# Designing an antibody Fv against an Aha1-like domain

The target, an Activator of Hsp90 ATPase homologue 1/2-like C-terminal domain-containing protein from Bacillaceae: MMEKQGSLPEIRKTIIVDAPIEKVWEAVSTSDGIAGWWMPSTFEPILGKEFILHAGPYGDSPCKVTELIPYDRVGFDWGKDWHMSFELQQLAGDRTEFALVIPAGIMRE

The starting antibody Fv: VH: EVQLQQSGAELVKPGASVKLSCTASGFTSTNALSHWVKQRPEQGLEWIGRIDPKYGKIKYDPKFQGKATITADTSSNSAYLQLSSLTSEDTAVYYCSRHDFRDDKFYWGQGTLVTVSA VL: DIQMTQSPSSLSASLGGKVTITCKASQDVGIYLAWYQHKPGKGPRLLIHYASKLLPGIPSRFSGSGSGRDYSFSISNLEPEDIATYYCLQELSLWTFGGGTKLEIK

Backbone model:
């Protein structure tokens, strides 16, 4: 197999949350929820909606909601070049699999 | 502008199967969900299921599990609904819908009438 | 499963009047509530998304409100073109349509 320079691999961080999917969805799909575990923002769960992430010492980042499937996935563009999504899967016993995903990138050239 | 073209009306016998199609034309997005909805005569709208072809994820209302099979073909911008073991309860108009995530618009077909008659 | 209870099942109203339709969800559906218009021989038409957002091209005499489990949809200044069946739709946990409301204008 020939490897091309500049390919960036997917980053995926997965945890199991001891809460039902409804609570985890609220935590990742509302501004108050996101602020409780991640960072303050003006997020709204509306496709195409622009919002601001308040990244502390790194300043404010413009973002745009690009994916919204309740109980499944929410995704957004972060600044110019980043895309991030939160993916959920219902598990047995009122538990939820949560993944933070940065998709694989393709370098130009 | 996206348009959805649904396949033509079907007259089929009980026990047979039928496969309906819904093809998107015009500007289309690969990041979209396709939904299927049923309306029996003089009845309300019922959601059948959806397909996310980008990730291969399919969901059904429990009432349609085993009755309906939803598939998609991204190369032809098409979604399909197959109905099996047809009975008179399957006589209905079937609508497709496509939710395009880039513009947050829902596109709807005009419906396909399926009539199940001996 | 989320159930949607839509009321009333039918309405009769006068031209120029106002009607209100309600939907009650079996659980909190937040912003994930839509209102559709459906006429025979045509595909359903989305009027209101995200509980209260009027779609482009939809007349301002249509409105939606509500949150949690209780949602309302209103049409003011009724016109003959408004004869249709109207449905709420919850989109939080898969899709569930309300039972529908047939609107007639007398």
């Amino acid at each position: 197999m020939m490897e091309k320079q500049g390919s960036l691999p997917e980053i995926r961080k997965t945890i199991i949350v001891d809460a039902p999917i409804e609570k985890v969805w609220e935590a990742v799909s509302t501004s108050d929820g996101i602020a409780g575990w991640w960072m303050p923002s003006t997020f709204e769960p509306i496709l195409g909606k622009e919002f601001i992430l308040h990244a502390g010492p790194y300043g404010d980042s413009p973002c745009k909601v690009t994916e919204l499937i309740p109980y499944d996935r929410v995704g957004f563009d972060w600044g110019k070049d980043w895309h991030m999504s939160f993916e959920l899967q219902q598990l047995a016993g009122d538990r939820t699999e949560f993944a933070l995903v940065i998709p694989a990138g393709i370098m130009r050239e | 502008e996206v348009q959805l073209q649904q396949s033509g009306a079907e007259l089929v016998k009980p026990g047979a199967s039928v496969k309906l199609s819904c093809t998107a034309s015009g500007f289309t997005s690969t990041n979209a969900l396709s939904h299927w909805v049923k309306q029996r005569p003089e009845q309300g709208l019922e959601w059948i299921g959806r397909i996310d072809p980008k990730y291969g994820k399919i969901k059904y209302d429990p009432k349609f599990q085993g009755k309906a099979t939803i598939t998609a073909d991204t190369s032809s911008n098409s979604a399909y609904l197959q109905l099996s073991s047809l009975t008179s309860e399957d006589t209905a108009v079937y609508y497709c819908s496509r939710h395009d995530f880039r513009d947050d618009k829902f596109y709807w077909g005009q419906g396909t009438l399926v009539t199940v008659s001996a | 499963d989320i159930q949607m209870t839509q009321s009333p099942s039918s309405l009769s109203a006068s031209l120029g009047g106002k009607v209100t339709i309600t939907c009650k969800a079996s659980q909190d559906v937040g912003i994930y509530l839509a209102w559709y218009q459906h006429k025979p021989g045509k595909g359903p038409r989305l009027l209101i998304h995200y509980a209260s957002k009027l779609l482009p091209g939809i007349p301002s005499r249509f409105s939606g409100s509500g949150s949690g489990r209780d949602y309302s949809f209103s049409i003011s200044n009724l016109e003959p073109e408004d004869i249709a069946t109207y449905y709420c739709l919850q989109e939080l946990s898969l899709w569930t349509f309300g039972g529908g409301t047939k609107l007639e204008i007398k």

The site comprised loop residues Pro45 to Leu47, Pro70 and Tyr71, strand residues Thr66 to Ile69, Asp72 and Arg73, and helical Trp25. Binder residues carry H: or L: for heavy or light chain and are numbered sequentially along each; target residues have no prefix.

All structures and binding outcomes here were predicted by a model, never measured. Each variant was built on and compared with the best design so far, the incumbent.

## H:F101H + L:S93T

Binding after H:F101H + L:S93T was predicted to be weaker. In CDR-H3, H:Phe101 had packed against Leu47, Glu67 and Ile69; histidine kept these contacts and added a hydrogen bond to the Leu68 backbone. In CDR-L3, threonine met Tyr71 as serine had. A polar ring may suit this largely hydrophobic patch less well, though neither substitution was isolated.

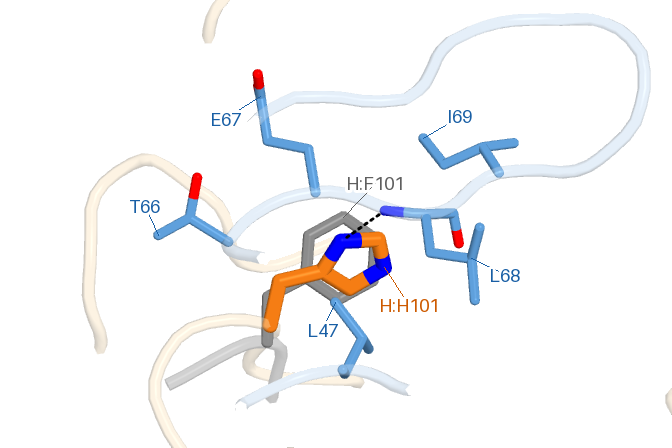
H:F101H near Leu47, Glu67, Leu68 and Ile69, with old side chain gray, new orange and target blue. Dashes in these pictures mark polar contacts in a single prediction; the text follows the consensus of the predictions, so the two can differ.

## H:Y55N + H:D104N + L:K53L

The H:Y55N + H:D104N + L:K53L variant was predicted to bind better and became the incumbent. In CDR-H2, H:Asn55 gave up tyrosine's hydrogen bond to Glu67 and only grazed Arg73. H:Asn104 still packed on Leu47, while L:Leu53 in CDR-L2 brushed Ile46, which lysine had not steadily reached. Removing charges beside these hydrophobic residues may have helped.

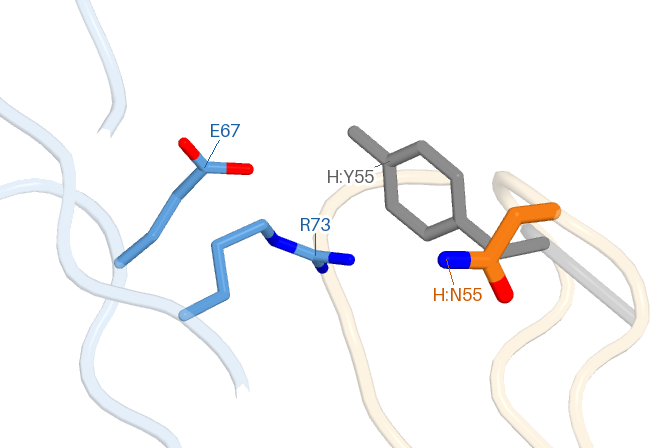
H:Y55N near Glu67 and Arg73.

## H:L33E + H:N55E + H:F101H

For H:L33E + H:N55E + H:F101H, the model expected binding to fall sharply. It could not place the variant with confidence, so the new contacts were unknown. H:Leu33 in CDR-H1 and H:Phe101 had both covered Ile69, a nonpolar surface that charged or polar replacements probably suited poorly.

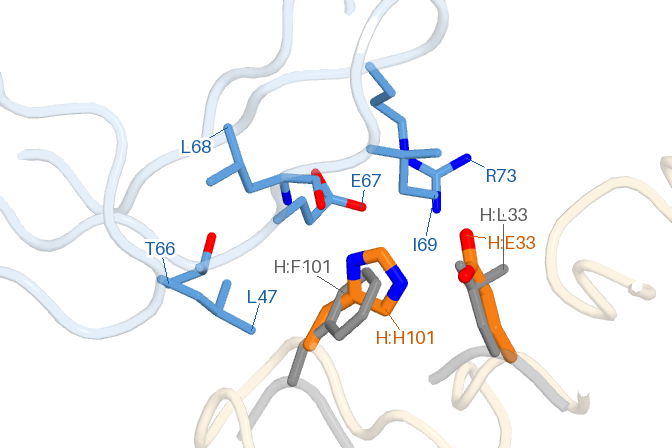
H:F101H and H:L33E laid onto the earlier pose, near Leu47, Glu67 and Ile69.

## H:K105E + L:S93N

With H:K105E + L:S93N, the binder was predicted to perform like the incumbent, which stayed. Position H:105 made no steady contact with either charge, and L:Asn93 lay against Tyr71 as serine had. H:His99 lost its packing on Leu47, at no evident net cost.

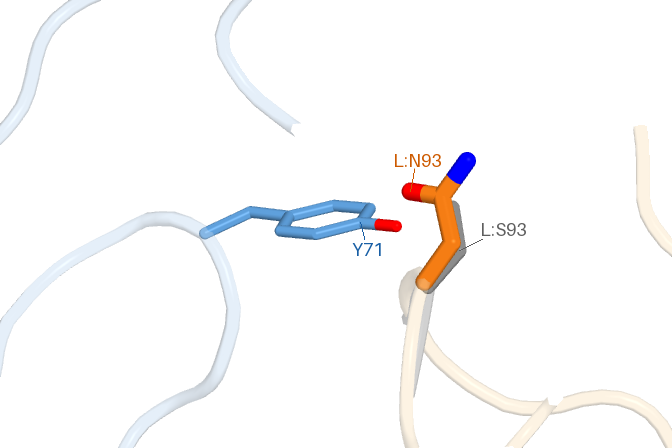
L:S93N beside Tyr71.

## H:N104D + L:I31L + L:Y32H

The predicted outlook for H:N104D + L:I31L + L:Y32H was strongly negative. In CDR-L1, L:Tyr32 had hydrogen-bonded to Trp25 and packed on Trp25, Leu68 and Pro70; the smaller histidine only grazed Pro45 and Pro70. L:Leu31 and H:Asp104 kept their respective contacts with Ile46 and Leu47, making the lost tyrosine the likeliest cause.

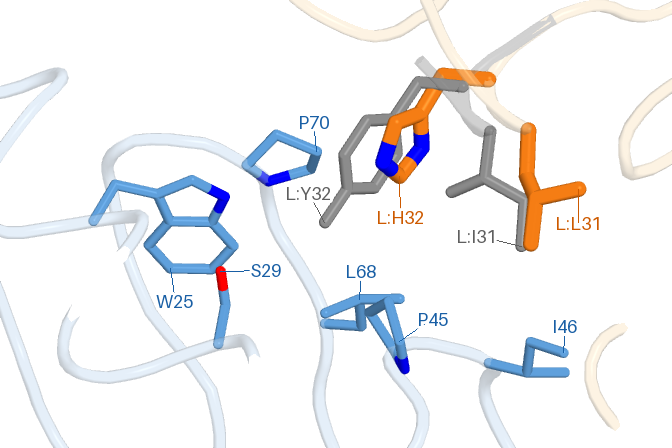
L:Y32H and L:I31L near Trp25, Ile46 and Pro70.

## L:Y32T + L:L53Y

Predicted binding after L:Y32T + L:L53Y was far weaker. Threonine, presumably too short to span the gap tyrosine had filled, made no steady contact. L:Tyr53 also lost leucine's light touch on Ile46.

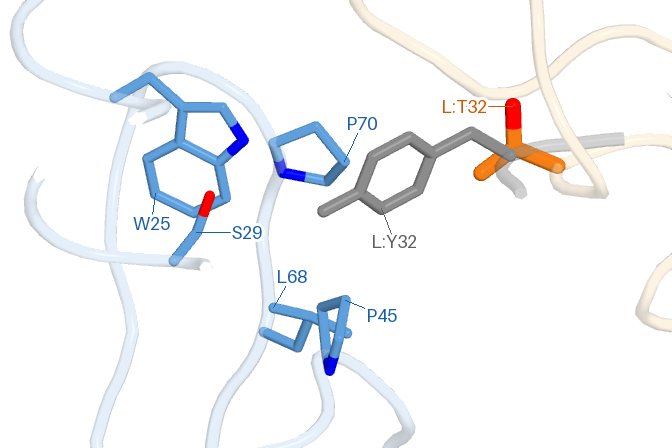
L:Y32T near Trp25, Leu68 and Pro70.

## L:L55R + L:S93N

The L:L55R + L:S93N variant was expected to bind better and became the incumbent. Position L:55 in CDR-L2 had no steady contact before or after, and L:Asn93 preserved the packing on Tyr71. Nearby, L:Leu53 now packed against Ile46. Since L:S93N had appeared in a neutral variant, arginine may have helped indirectly, but the contacts did not show how.

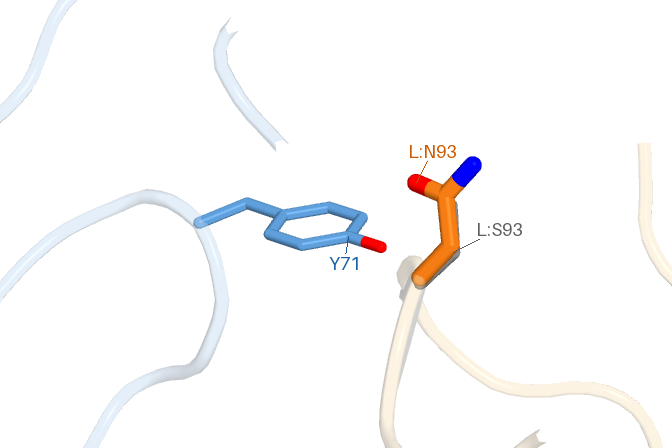
L:S93N beside Tyr71.

## H:H99F + H:K105E + H:F106E

For H:H99F + H:K105E + H:F106E, the model expected binding to hold, and the incumbent stayed. Phenylalanine packed on Leu47 as H:His99 had, suggesting that either ring served. The other CDR-H3 positions stayed clear of the target, and a new hydrogen bond from H:Asn31 to Arg73 brought no net gain.

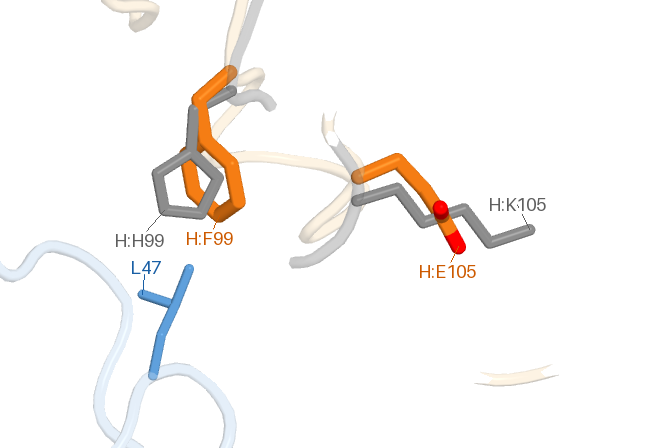
H:H99F and H:K105E, with Leu47.

## H:L33R + L:Y32K

With H:L33R + L:Y32K, the binder was predicted to fall far short of the incumbent. The pose changed. H:Arg33 traded packing on Ile69 for a salt bridge with Asp72, close to the like-charged Arg73. L:Lys32 lost the Trp25 hydrogen bond, instead bonding to the Pro70 backbone and packing on Pro70 and Tyr71. These new contacts apparently could not replace the originals.

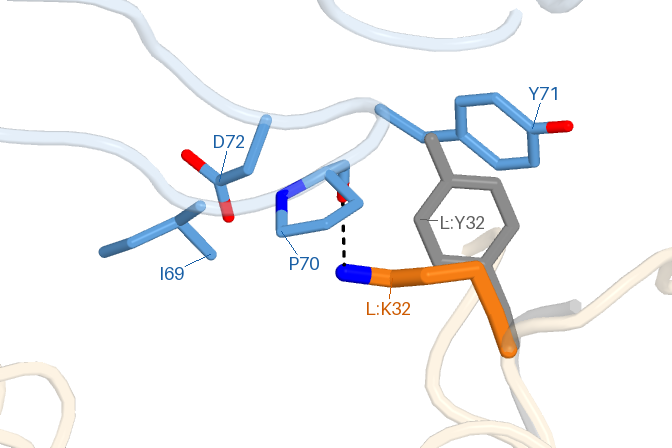
L:Y32K near Pro70 and Tyr71, with the old binder laid onto the new pose.

## H:N55Y + H:F101P + L:L92Q

The modelled outlook for H:N55Y + H:F101P + L:L92Q was strongly negative. No reliable pose emerged. Proline removed the ring covering Leu47 and Ile69 and may have distorted CDR-H3, while glutamine replaced a leucine packed against Tyr71. The restored H:Tyr55 had been compatible with the starting pose, making it a less likely cause.

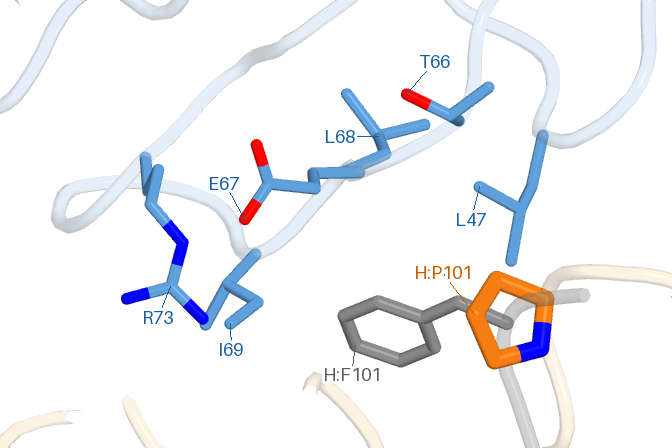
H:F101P near Leu47, Glu67 and Ile69.

## H:K54H + H:F101H + L:L53M

Binding after H:K54H + H:F101H + L:L53M was computed to be weaker. H:Lys54 in CDR-H2 had formed a salt bridge with Glu67, despite lying near Arg73; histidine merely brushed Arg73. H:His101 retained its packing and reached Leu68, and L:Met53 stayed on Ile46. The lost bridge and the more polar ring were both plausible costs.

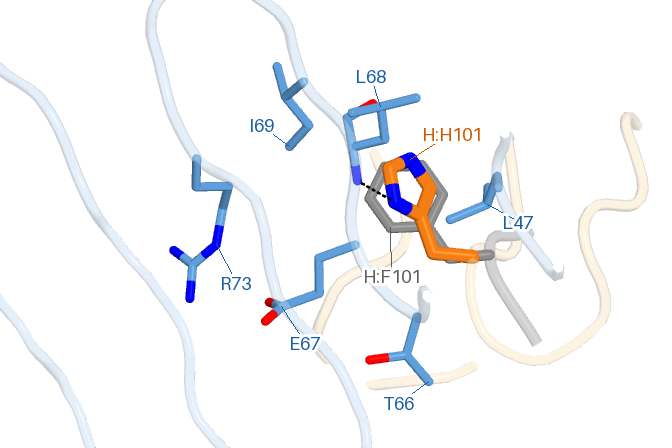
H:F101H near Leu47, Glu67, Leu68 and Ile69.

## H:K54D + H:F101L + L:Y32F

The H:K54D + H:F101L + L:Y32F variant was predicted to bind worse. H:Asp54 lost the Glu67 bridge, and H:Leu101 reached only Ile69. Lacking a hydroxyl, L:Phe32 could not hydrogen-bond to Trp25, but it packed on Leu68 and Pro70. The drop was milder than in other variants replacing this tyrosine, hinting that the large ring itself mattered.

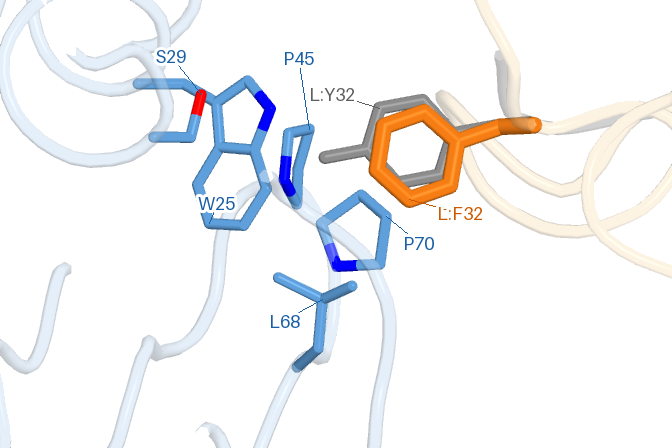
L:Y32F near Trp25, Leu68 and Pro70.

## H:K54Q + H:N104M + L:N93V

For H:K54Q + H:N104M + L:N93V, the model expected binding to fall steeply. Neutral H:Gln54 only skimmed Glu67 and Arg73, and L:Val93 kept little contact with Tyr71. H:Met104 spread across Leu47, Gly48, Lys64 and Thr66, but lost the hydrogen bond that asparagine made to the Leu47 backbone in the incumbent. Broader packing apparently did not repay these losses.

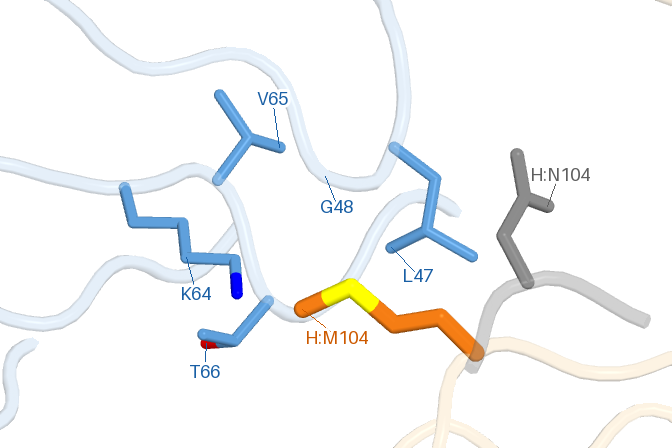
H:N104M near Leu47, Gly48, Lys64 and Thr66.

## L:E91D + L:N93M

With L:E91D + L:N93M, the binder was predicted to underperform the incumbent. Both CDR-L3 positions kept their contacts, L:91 lightly with Pro70 and L:93 with Tyr71. Elsewhere, L:Tyr32 switched its hydrogen bond from Trp25 to the Pro45 backbone, H:Asn104 lost its bond to the Leu47 backbone, and H:His99 left Leu47. The cost may therefore have been indirect.

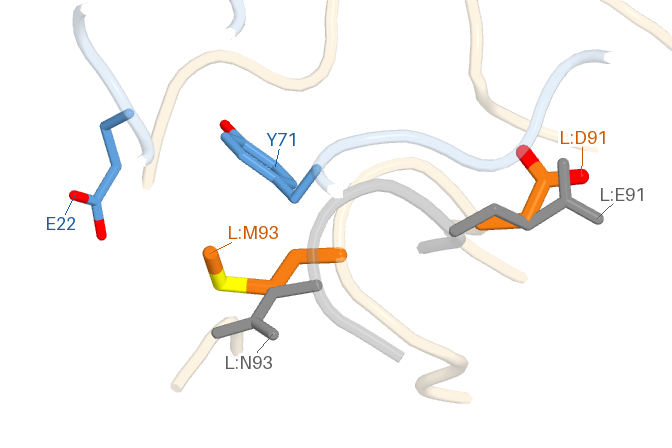
L:N93M and L:E91D, with Glu22 and Tyr71.

## H:R50L + H:K57N

The predicted outlook for H:R50L + H:K57N was strongly negative. The model found no dependable placement. In CDR-H2, H:Lys57 had formed a salt bridge with Asp72, while H:Arg50 lightly touched Ile69 and Asp72. Removing both positive charges probably left that acid without a partner.

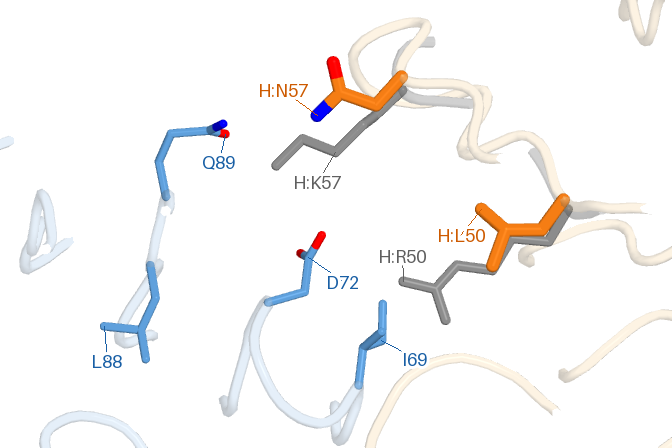
H:K57N and H:R50L laid onto the earlier pose, near Ile69 and Asp72.

## L:Y32K + L:E91Y + L:N93Q

Binding after L:Y32K + L:E91Y + L:N93Q was predicted to be far weaker. The pose was too uncertain to assign contacts. Lysine again removed the ring serving Trp25 and Pro70, and a bulky L:Tyr91 may have crowded Pro70. The part played by glutamine, in the position facing Tyr71, was unclear.

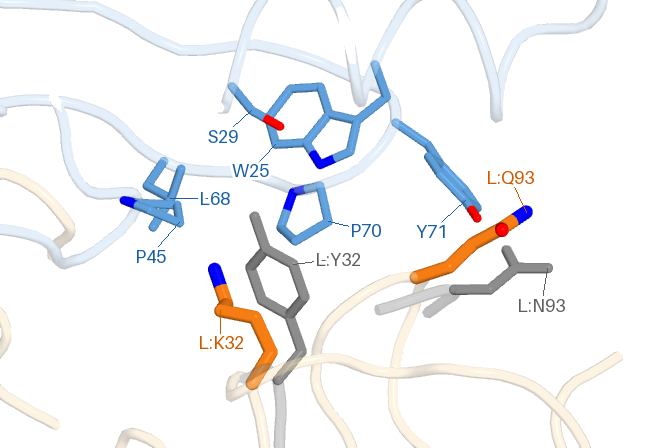
L:Y32K and L:N93Q laid onto the earlier pose, near Trp25, Pro70 and Tyr71.

## The final design and the target's preferences

The best design carried H:Y55N + H:D104N + L:K53L + L:L55R + L:S93N. It was predicted to bind far better than the start, with a confidently modelled interface.

Its sequence: VH: EVQLQQSGAELVKPGASVKLSCTASGFTSTNALSHWVKQRPEQGLEWIGRIDPKNGKIKYDPKFQGKATITADTSSNSAYLQLSSLTSEDTAVYYCSRHDFRDNKFYWGQGTLVTVSA VL: DIQMTQSPSSLSASLGGKVTITCKASQDVGIYLAWYQHKPGKGPRLLIHYASLLRPGIPSRFSGSGSGRDYSFSISNLEPEDIATYYCLQELNLWTFGGGTKLEIK

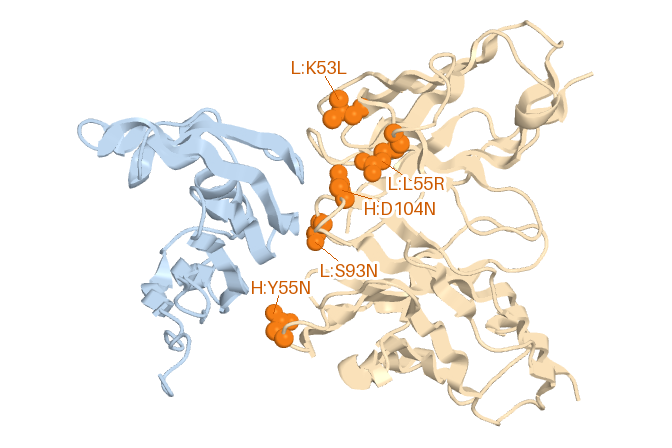
The whole final complex, target pale blue and binder pale orange, with side chains differing from the start as orange spheres.

Because substitutions always came in groups, preferences at single positions remained inferences. The predictions favored a hydrophobic center: phenylalanine at H:101 over Leu47 and Ile69, leucine at H:33 on Ile69, and aliphatic side chains at L:31 and L:53 against Ile46. They favored tyrosine at L:32, which combined packing on Pro70 with a hydrogen bond to Trp25. L:Tyr50 and H:Asn104 bonded to the Leu47 backbone, while L:Leu92 and the small, polar L:Asn93 met Tyr71.

Along the charged edge, the predictions favored retaining H:Lys54 for Glu67 and H:Lys57, with H:Arg50 nearby, for Asp72; H:Asp52 paired with Arg73. They disfavored charge at H:33, smaller or charged residues at L:32, replacement of H:Phe101, and giving up established salt bridges or backbone hydrogen bonds for broader contact.